A tryptophan on a helix sits at the heart of this site on a GIY-YIG domain-containing protein from Alphaproteobacteria, with a second helix and an adjoining loop alongside. The binder is a nanobody of 120 residues. All structures and binding outcomes here are computed, not measured.

Target sequence: MREPEWLAKAEQIARCFRATTKNQRGALHSVYVVLLHDPAKAGRWGLYVGQTSRDPDWRFDQHKTGYKASGAVKRFGVRLLPHLVDHLNPMMQWESLEIEAALANALHDGGVAWVEGGH

Starting nanobody: QLQLVETGGGLVKPGGSLRLSCVVSGFTVSSSIMAWVRQAPGKELEWVSDINPKGDIIYYADSVKGRFTISTDNAKNTLYLQMSSLKPEDTAVYYCARPSLEGFNSRIYWGQGTQVTVSS

Numbering runs sequentially along each chain, not by an antibody scheme. The target's tryptophan is W94, touched at the start by binder residues I33, W47, D50, P99 and S106. Each mutant is made from and compared with the reference, the best design so far.

## F104W

Binder F104, in CDR3, rests against target C16 and F17 and shares a backbone hydrogen bond with R18. Does the nanobody attach better after F104W?

No, it is predicted to attach far less well, and no reliable bound structure emerges. The double ring may be too bulky for this spot.

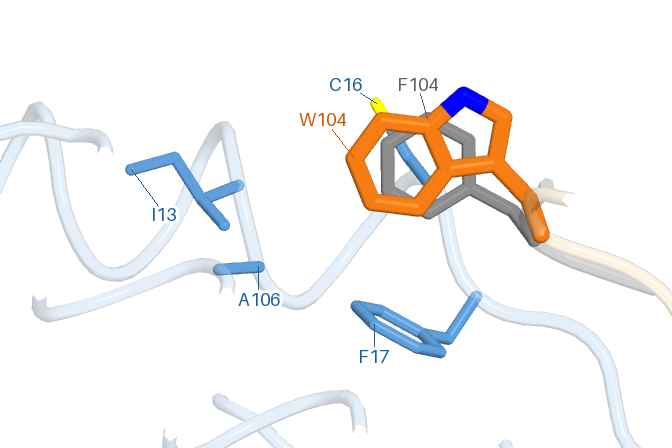
F104W near target I13, C16 and F17, with the old side chain gray, the new one orange and target residues blue. Each close-up shows one of several predicted models, with close polar atoms joined by dashes; the discussion ignores those that don't recur across predictions.

## P99G

Binder P99, in CDR3, lies against target W94. Is P99G worth making?

Probably not; binding is predicted to fall sharply, and the complex cannot be modelled with certainty. Glycine likely both removes a surface for the tryptophan and loosens the loop.

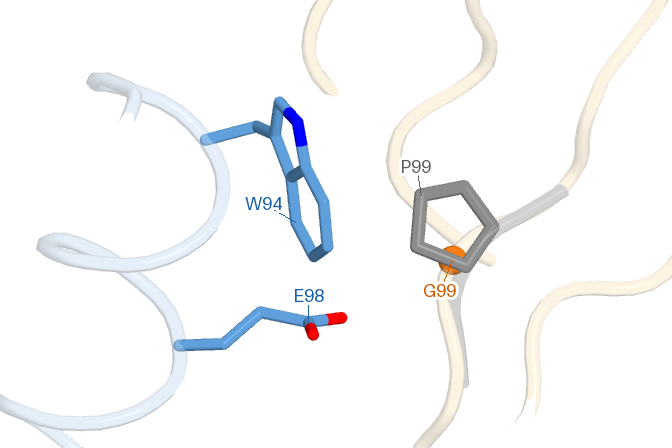
P99G laid onto the reference's pose, beside target W94 and E98.

## F104Y

F104Y adds a hydroxyl to the binder ring that meets target C16 and F17. Keep or toss?

Toss; predicted binding is far worse. The mutant finds no convincing position on the target, perhaps because the longer, polar tip suits this nonpolar patch poorly.

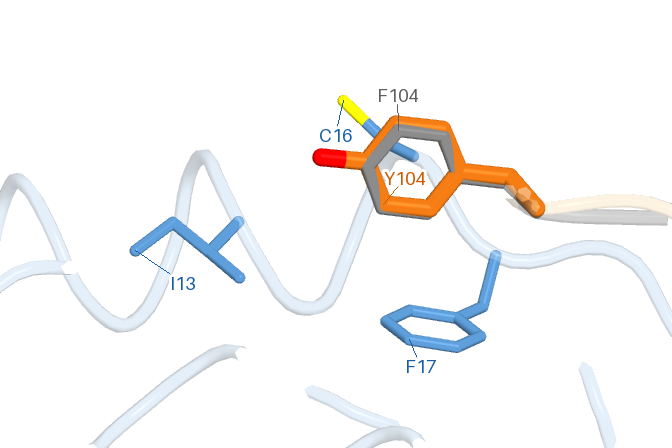
F104Y beside target I13, C16 and F17.

## F104L

F104L swaps that same ring, next to target C16 and F17, for a branched chain. Is it expected to enhance or reduce affinity?

It is expected to reduce it greatly, with no dependable binding mode. Leucine is also hydrophobic, so shape seems to matter too.

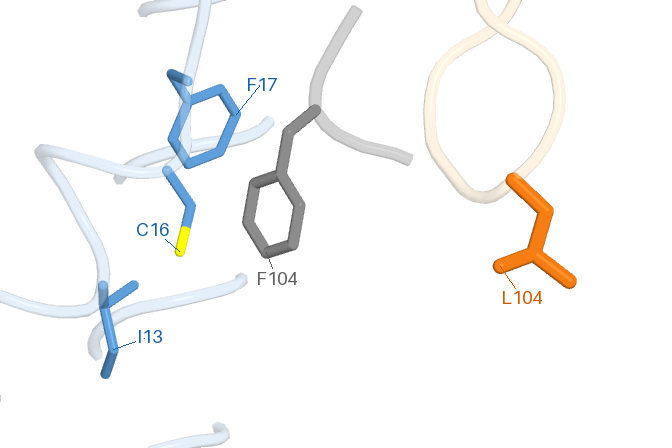
F104L laid onto the reference's pose, with target I13, C16 and F17.

## Y59E

Binder Y59, in CDR2, leans on target M92. Is attachment better after Y59E?

No, it is predicted to be much poorer, and the nanobody's placement becomes uncertain. A charged carboxylate is probably a poor partner for the oily side chain of methionine.

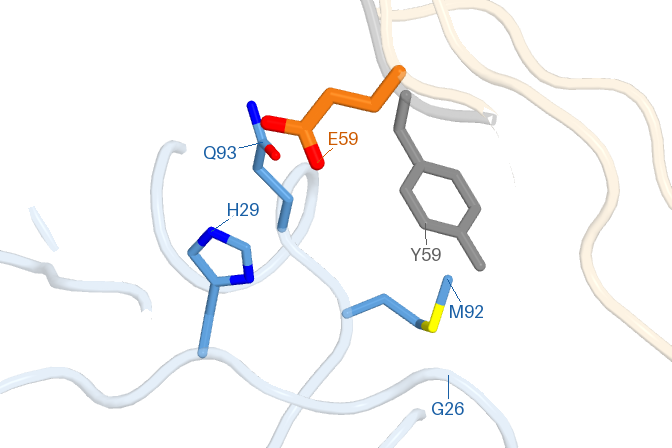
Y59E laid onto the reference's pose, near target G26, H29, M92 and Q93.

## L101V

Binder L101, in CDR3, touches E98 and I99 on the target helix. Is L101V worthwhile?

Probably not; a large loss of binding is predicted, and no trustworthy complex results. Valine is shorter and branches nearer the backbone, so it may fit the helix less well.

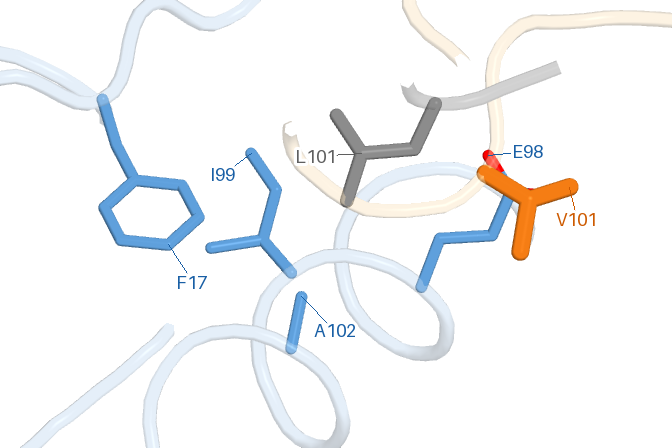
L101V laid onto the reference's pose, with target F17, E98, I99 and A102.

## I33F

Binder I33, in CDR1, contacts target W94 and E98. For binding, should I33F stay or go?

It should stay; predicted binding improves, and this mutant becomes the reference. F33 retains both contacts and also reaches target L97. The broader ring plausibly covers this face of the helix more fully.

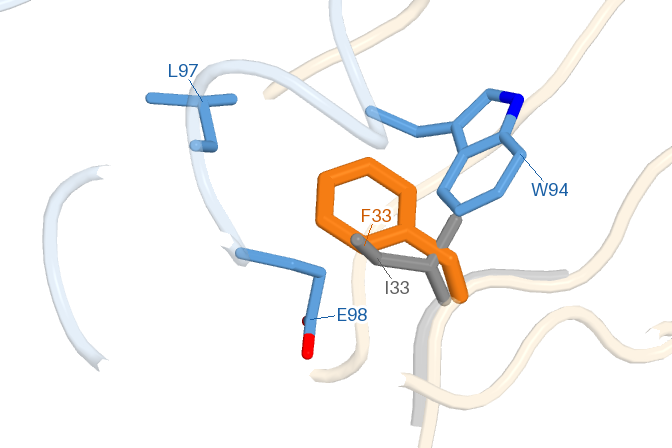
I33F beside target W94, L97 and E98.

## N105V

Binder N105, in CDR3, sits against target R18. Should N105V raise or lower affinity?

It is expected to raise it, making I33F/N105V the reference. V105 still meets R18, and binder I108 now touches target T20. Valine may suit the hydrocarbon stem of arginine better, or help set the loop's shape.

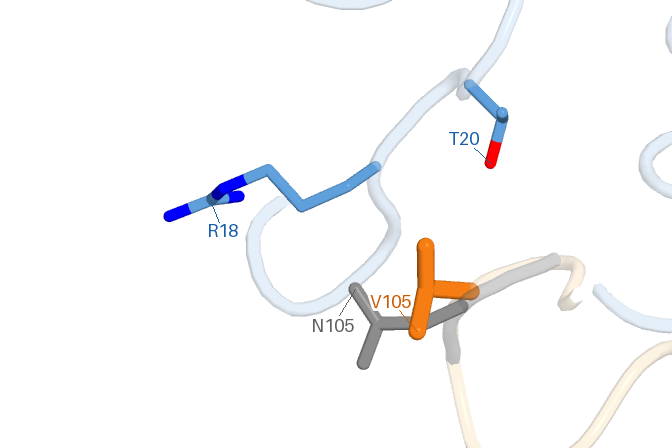
N105V beside target R18 and T20.

## S106A

Binder S106 touches target W94, and its backbone hydrogen-bonds to T20. Does the nanobody hold on better after S106A?

No, it is predicted to hold about as before, so serine stays. Alanine preserves both interactions, which suggests that the hydroxyl contributes little here.

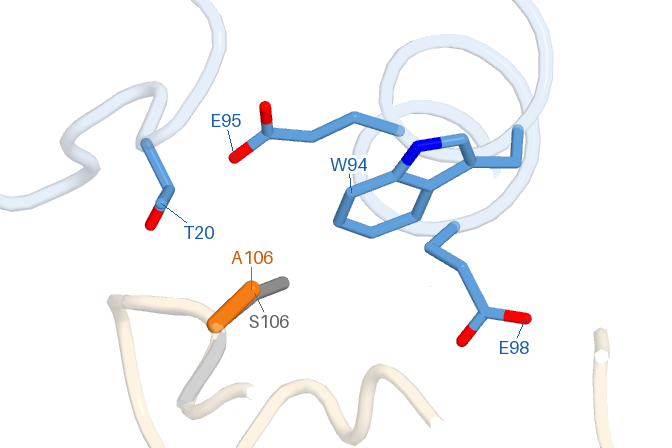
S106A among target T20, W94, E95 and E98.

## F104G

F104G removes the binder side chain that covers target C16 and F17. Is that worth doing?

Probably not; binding is predicted to fall. The backbone hydrogen bond with target R18 survives, but both packing contacts vanish. That bond apparently cannot do the ring's share of the work.

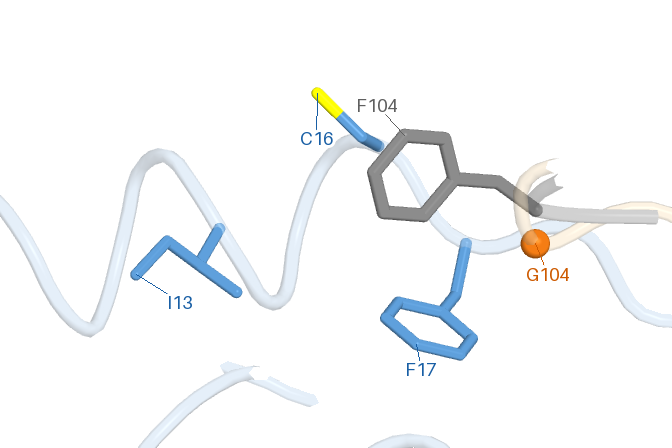
F104G beside target I13, C16 and F17.

## Y59M

Y59M replaces the binder ring on target M92 with a flexible chain. Keep or toss?

Either; predicted binding is essentially unaffected, and the reference retains tyrosine. M59 also lies against M92. Set beside Y59E, this suggests that the position needs nonpolar surface but not necessarily a ring.

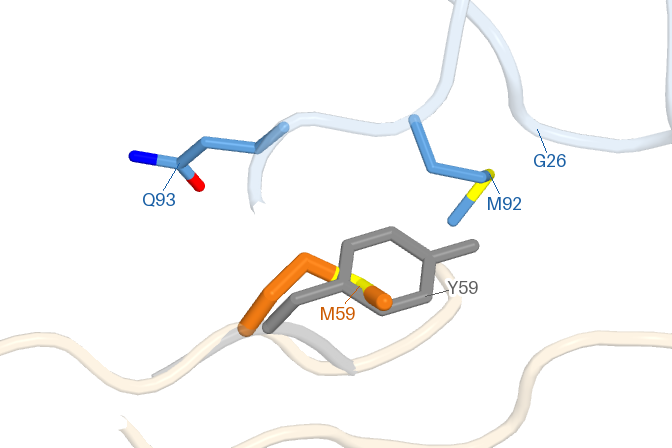
Y59M near target G26, M92 and Q93.

## F104S

F104S puts a small polar residue where the binder's ring meets target C16 and F17. Is it expected to strengthen or weaken binding?

It is expected to weaken it. S104 still touches both residues, keeps the backbone bond with R18 and adds a hydrogen bond to the backbone of C16. The new bond probably cannot repay the loss of a broad hydrophobic face.

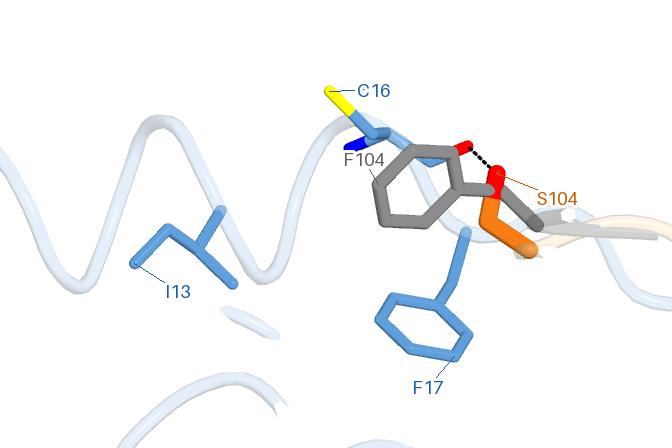
F104S beside target I13, C16 and F17.

## L101V on I33F/N105V

In the current reference, binder L101 rests on target E98 alone. Does L101V give better attachment in this setting?

No, predicted attachment is weaker. V101 still touches E98, but binder S106 loses its hydrogen bond to target T20 and its contact with W94, and binder I108 leaves T20. The replacement seems to disturb how the rest of CDR3 is seated.

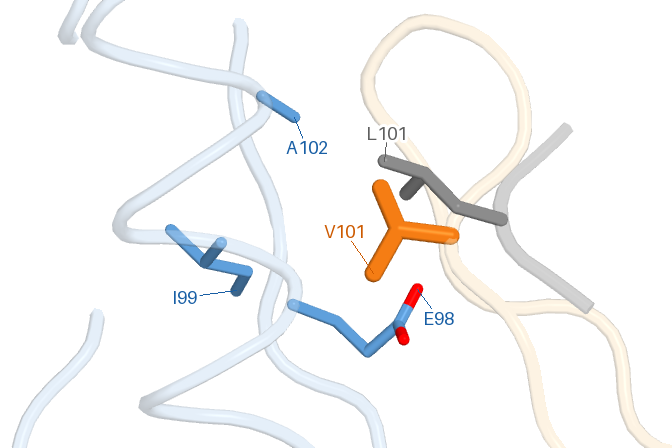
L101V near target E98, I99 and A102.

## L101S

What about L101S, at the same binder position against target E98? Is it worth it?

Probably not; binding is predicted to drop steeply, and no credible bound arrangement appears. Serine is likely too small and polar to support the loop as leucine does.

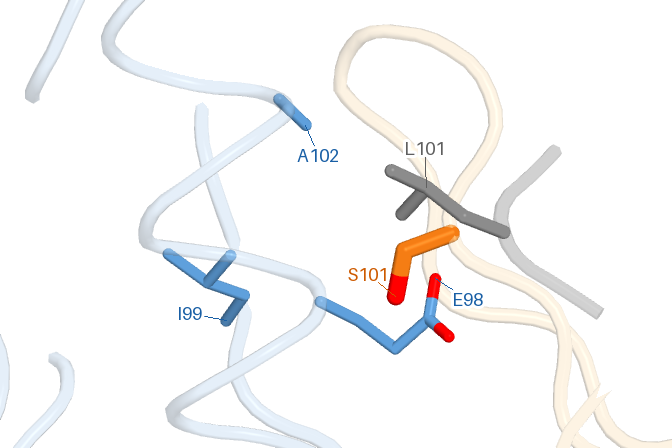
L101S near target E98, I99 and A102.

## L101Y

L101Y trades the binder's leucine on target E98 for a large ring. Keep it or drop it?

Drop it; computed binding is far worse. Y101 touches target F17, E98 and I99 and hydrogen-bonds to the backbone of R18, while binder I108 loses target T20. These contacts do not explain so large a fall, though the ring may strain the loop.

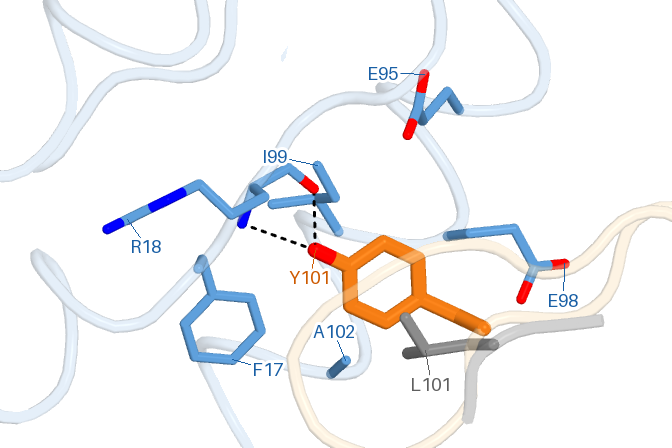
L101Y among target F17, R18, E98 and I99.

## S32Y

Binder S32, in CDR1, has no consistent contact with the target. Is S32Y expected to enhance or reduce affinity?

It is expected to enhance it, and S32Y/I33F/N105V becomes the reference. Y32 makes no lasting contact either, and binder I108 no longer touches target T20, so the contacts leave the gain unexplained. An indirect effect on loop shape is possible.

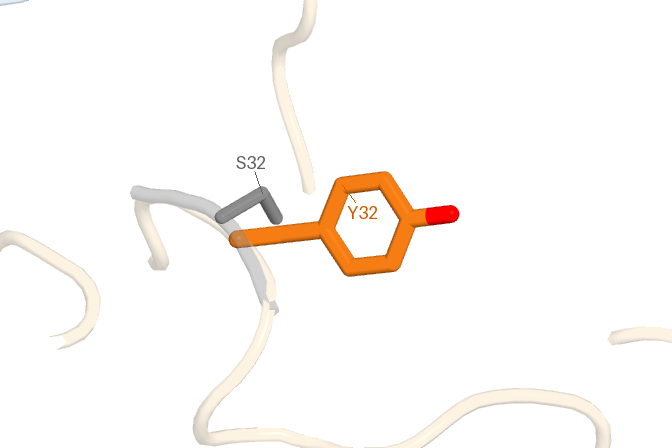
S32Y, with no target residue close enough to be drawn.

## F104G on S32Y/I33F/N105V

Binder F104 still lies on target C16 and F17. With Y32 present, does the nanobody attach better after F104G?

No, it is predicted to attach far less well. G104 keeps only the backbone bond with target R18, while binder L101 and S106 lose their backbone hydrogen bonds to target E98 and T20, respectively. The ring appears to help hold its neighbours in place.

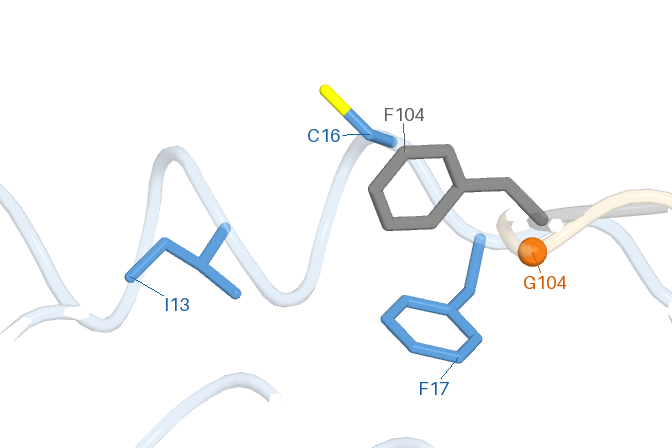
F104G with target I13, C16 and F17.

## Y59W

Y59W enlarges the binder ring that contacts target M92. Is it worth adopting?

Not for binding; no real change is expected, and tyrosine remains. W59 touches target G26 as well as M92, and binder E46 gains a salt bridge with target R25. Covering M92 may be most of what this position has to offer.

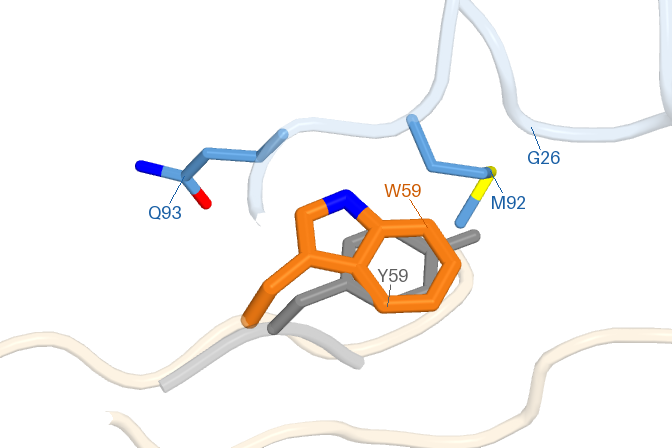
Y59W near target G26, M92 and Q93.

## I58L

Binder I58, in CDR2, only grazes target Q93. Should I58L be kept or tossed?

Either; modelled binding is about the same, so the reference stands. Leucine brushes Q93 just as lightly, and the position is probably too peripheral for so mild a replacement to matter.

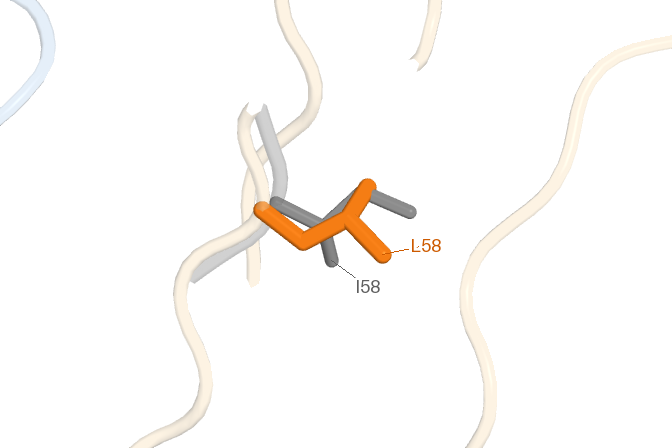
I58L, with no target residue near enough to be shown.

## Which design ranks highest?

S32Y/I33F/N105V ranks highest. Its predicted binding is far better than that of the starting nanobody, and its interface is modelled with confidence.

Final sequence: QLQLVETGGGLVKPGGSLRLSCVVSGFTVSSYFMAWVRQAPGKELEWVSDINPKGDIIYYADSVKGRFTISTDNAKNTLYLQMSSLKPEDTAVYYCARPSLEGFVSRIYWGQGTQVTVSS

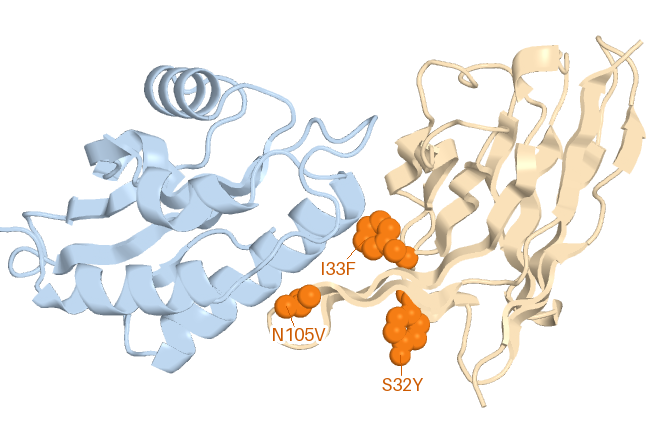
The whole final complex, with the target pale blue, the binder pale orange and the side chains that differ from the start as orange spheres.

## What does this target want from a binder?

The predictions favor close packing around target W94, supplied by binder F33, W47, D50, P99 and S106. Phenylalanine outperforms isoleucine at 33, proline is strongly preferred to glycine at 99, and either serine or alanine serves at 106. Binder W47 also hydrogen-bonds to target Q24, and binder I57 covers target L97, but neither these two nor D50 is varied.

In CDR3, the predictions favor a precise hydrophobic fit: phenylalanine at 104 against target C16 and F17, leucine at 101 against E98 and I99, and valine at 105 along R18. Backbone hydrogen bonds to target R18, T20 and E98 accompany that packing. Binder position 59 is more tolerant, accepting tyrosine, methionine or tryptophan over target M92, and tyrosine is favored at 32 for reasons the contacts do not show.

The predictions argue against glutamate at binder position 59, glycine at 99, and every replacement tried at 101 and 104, whether smaller, larger or more polar, even those that add a hydrogen bond.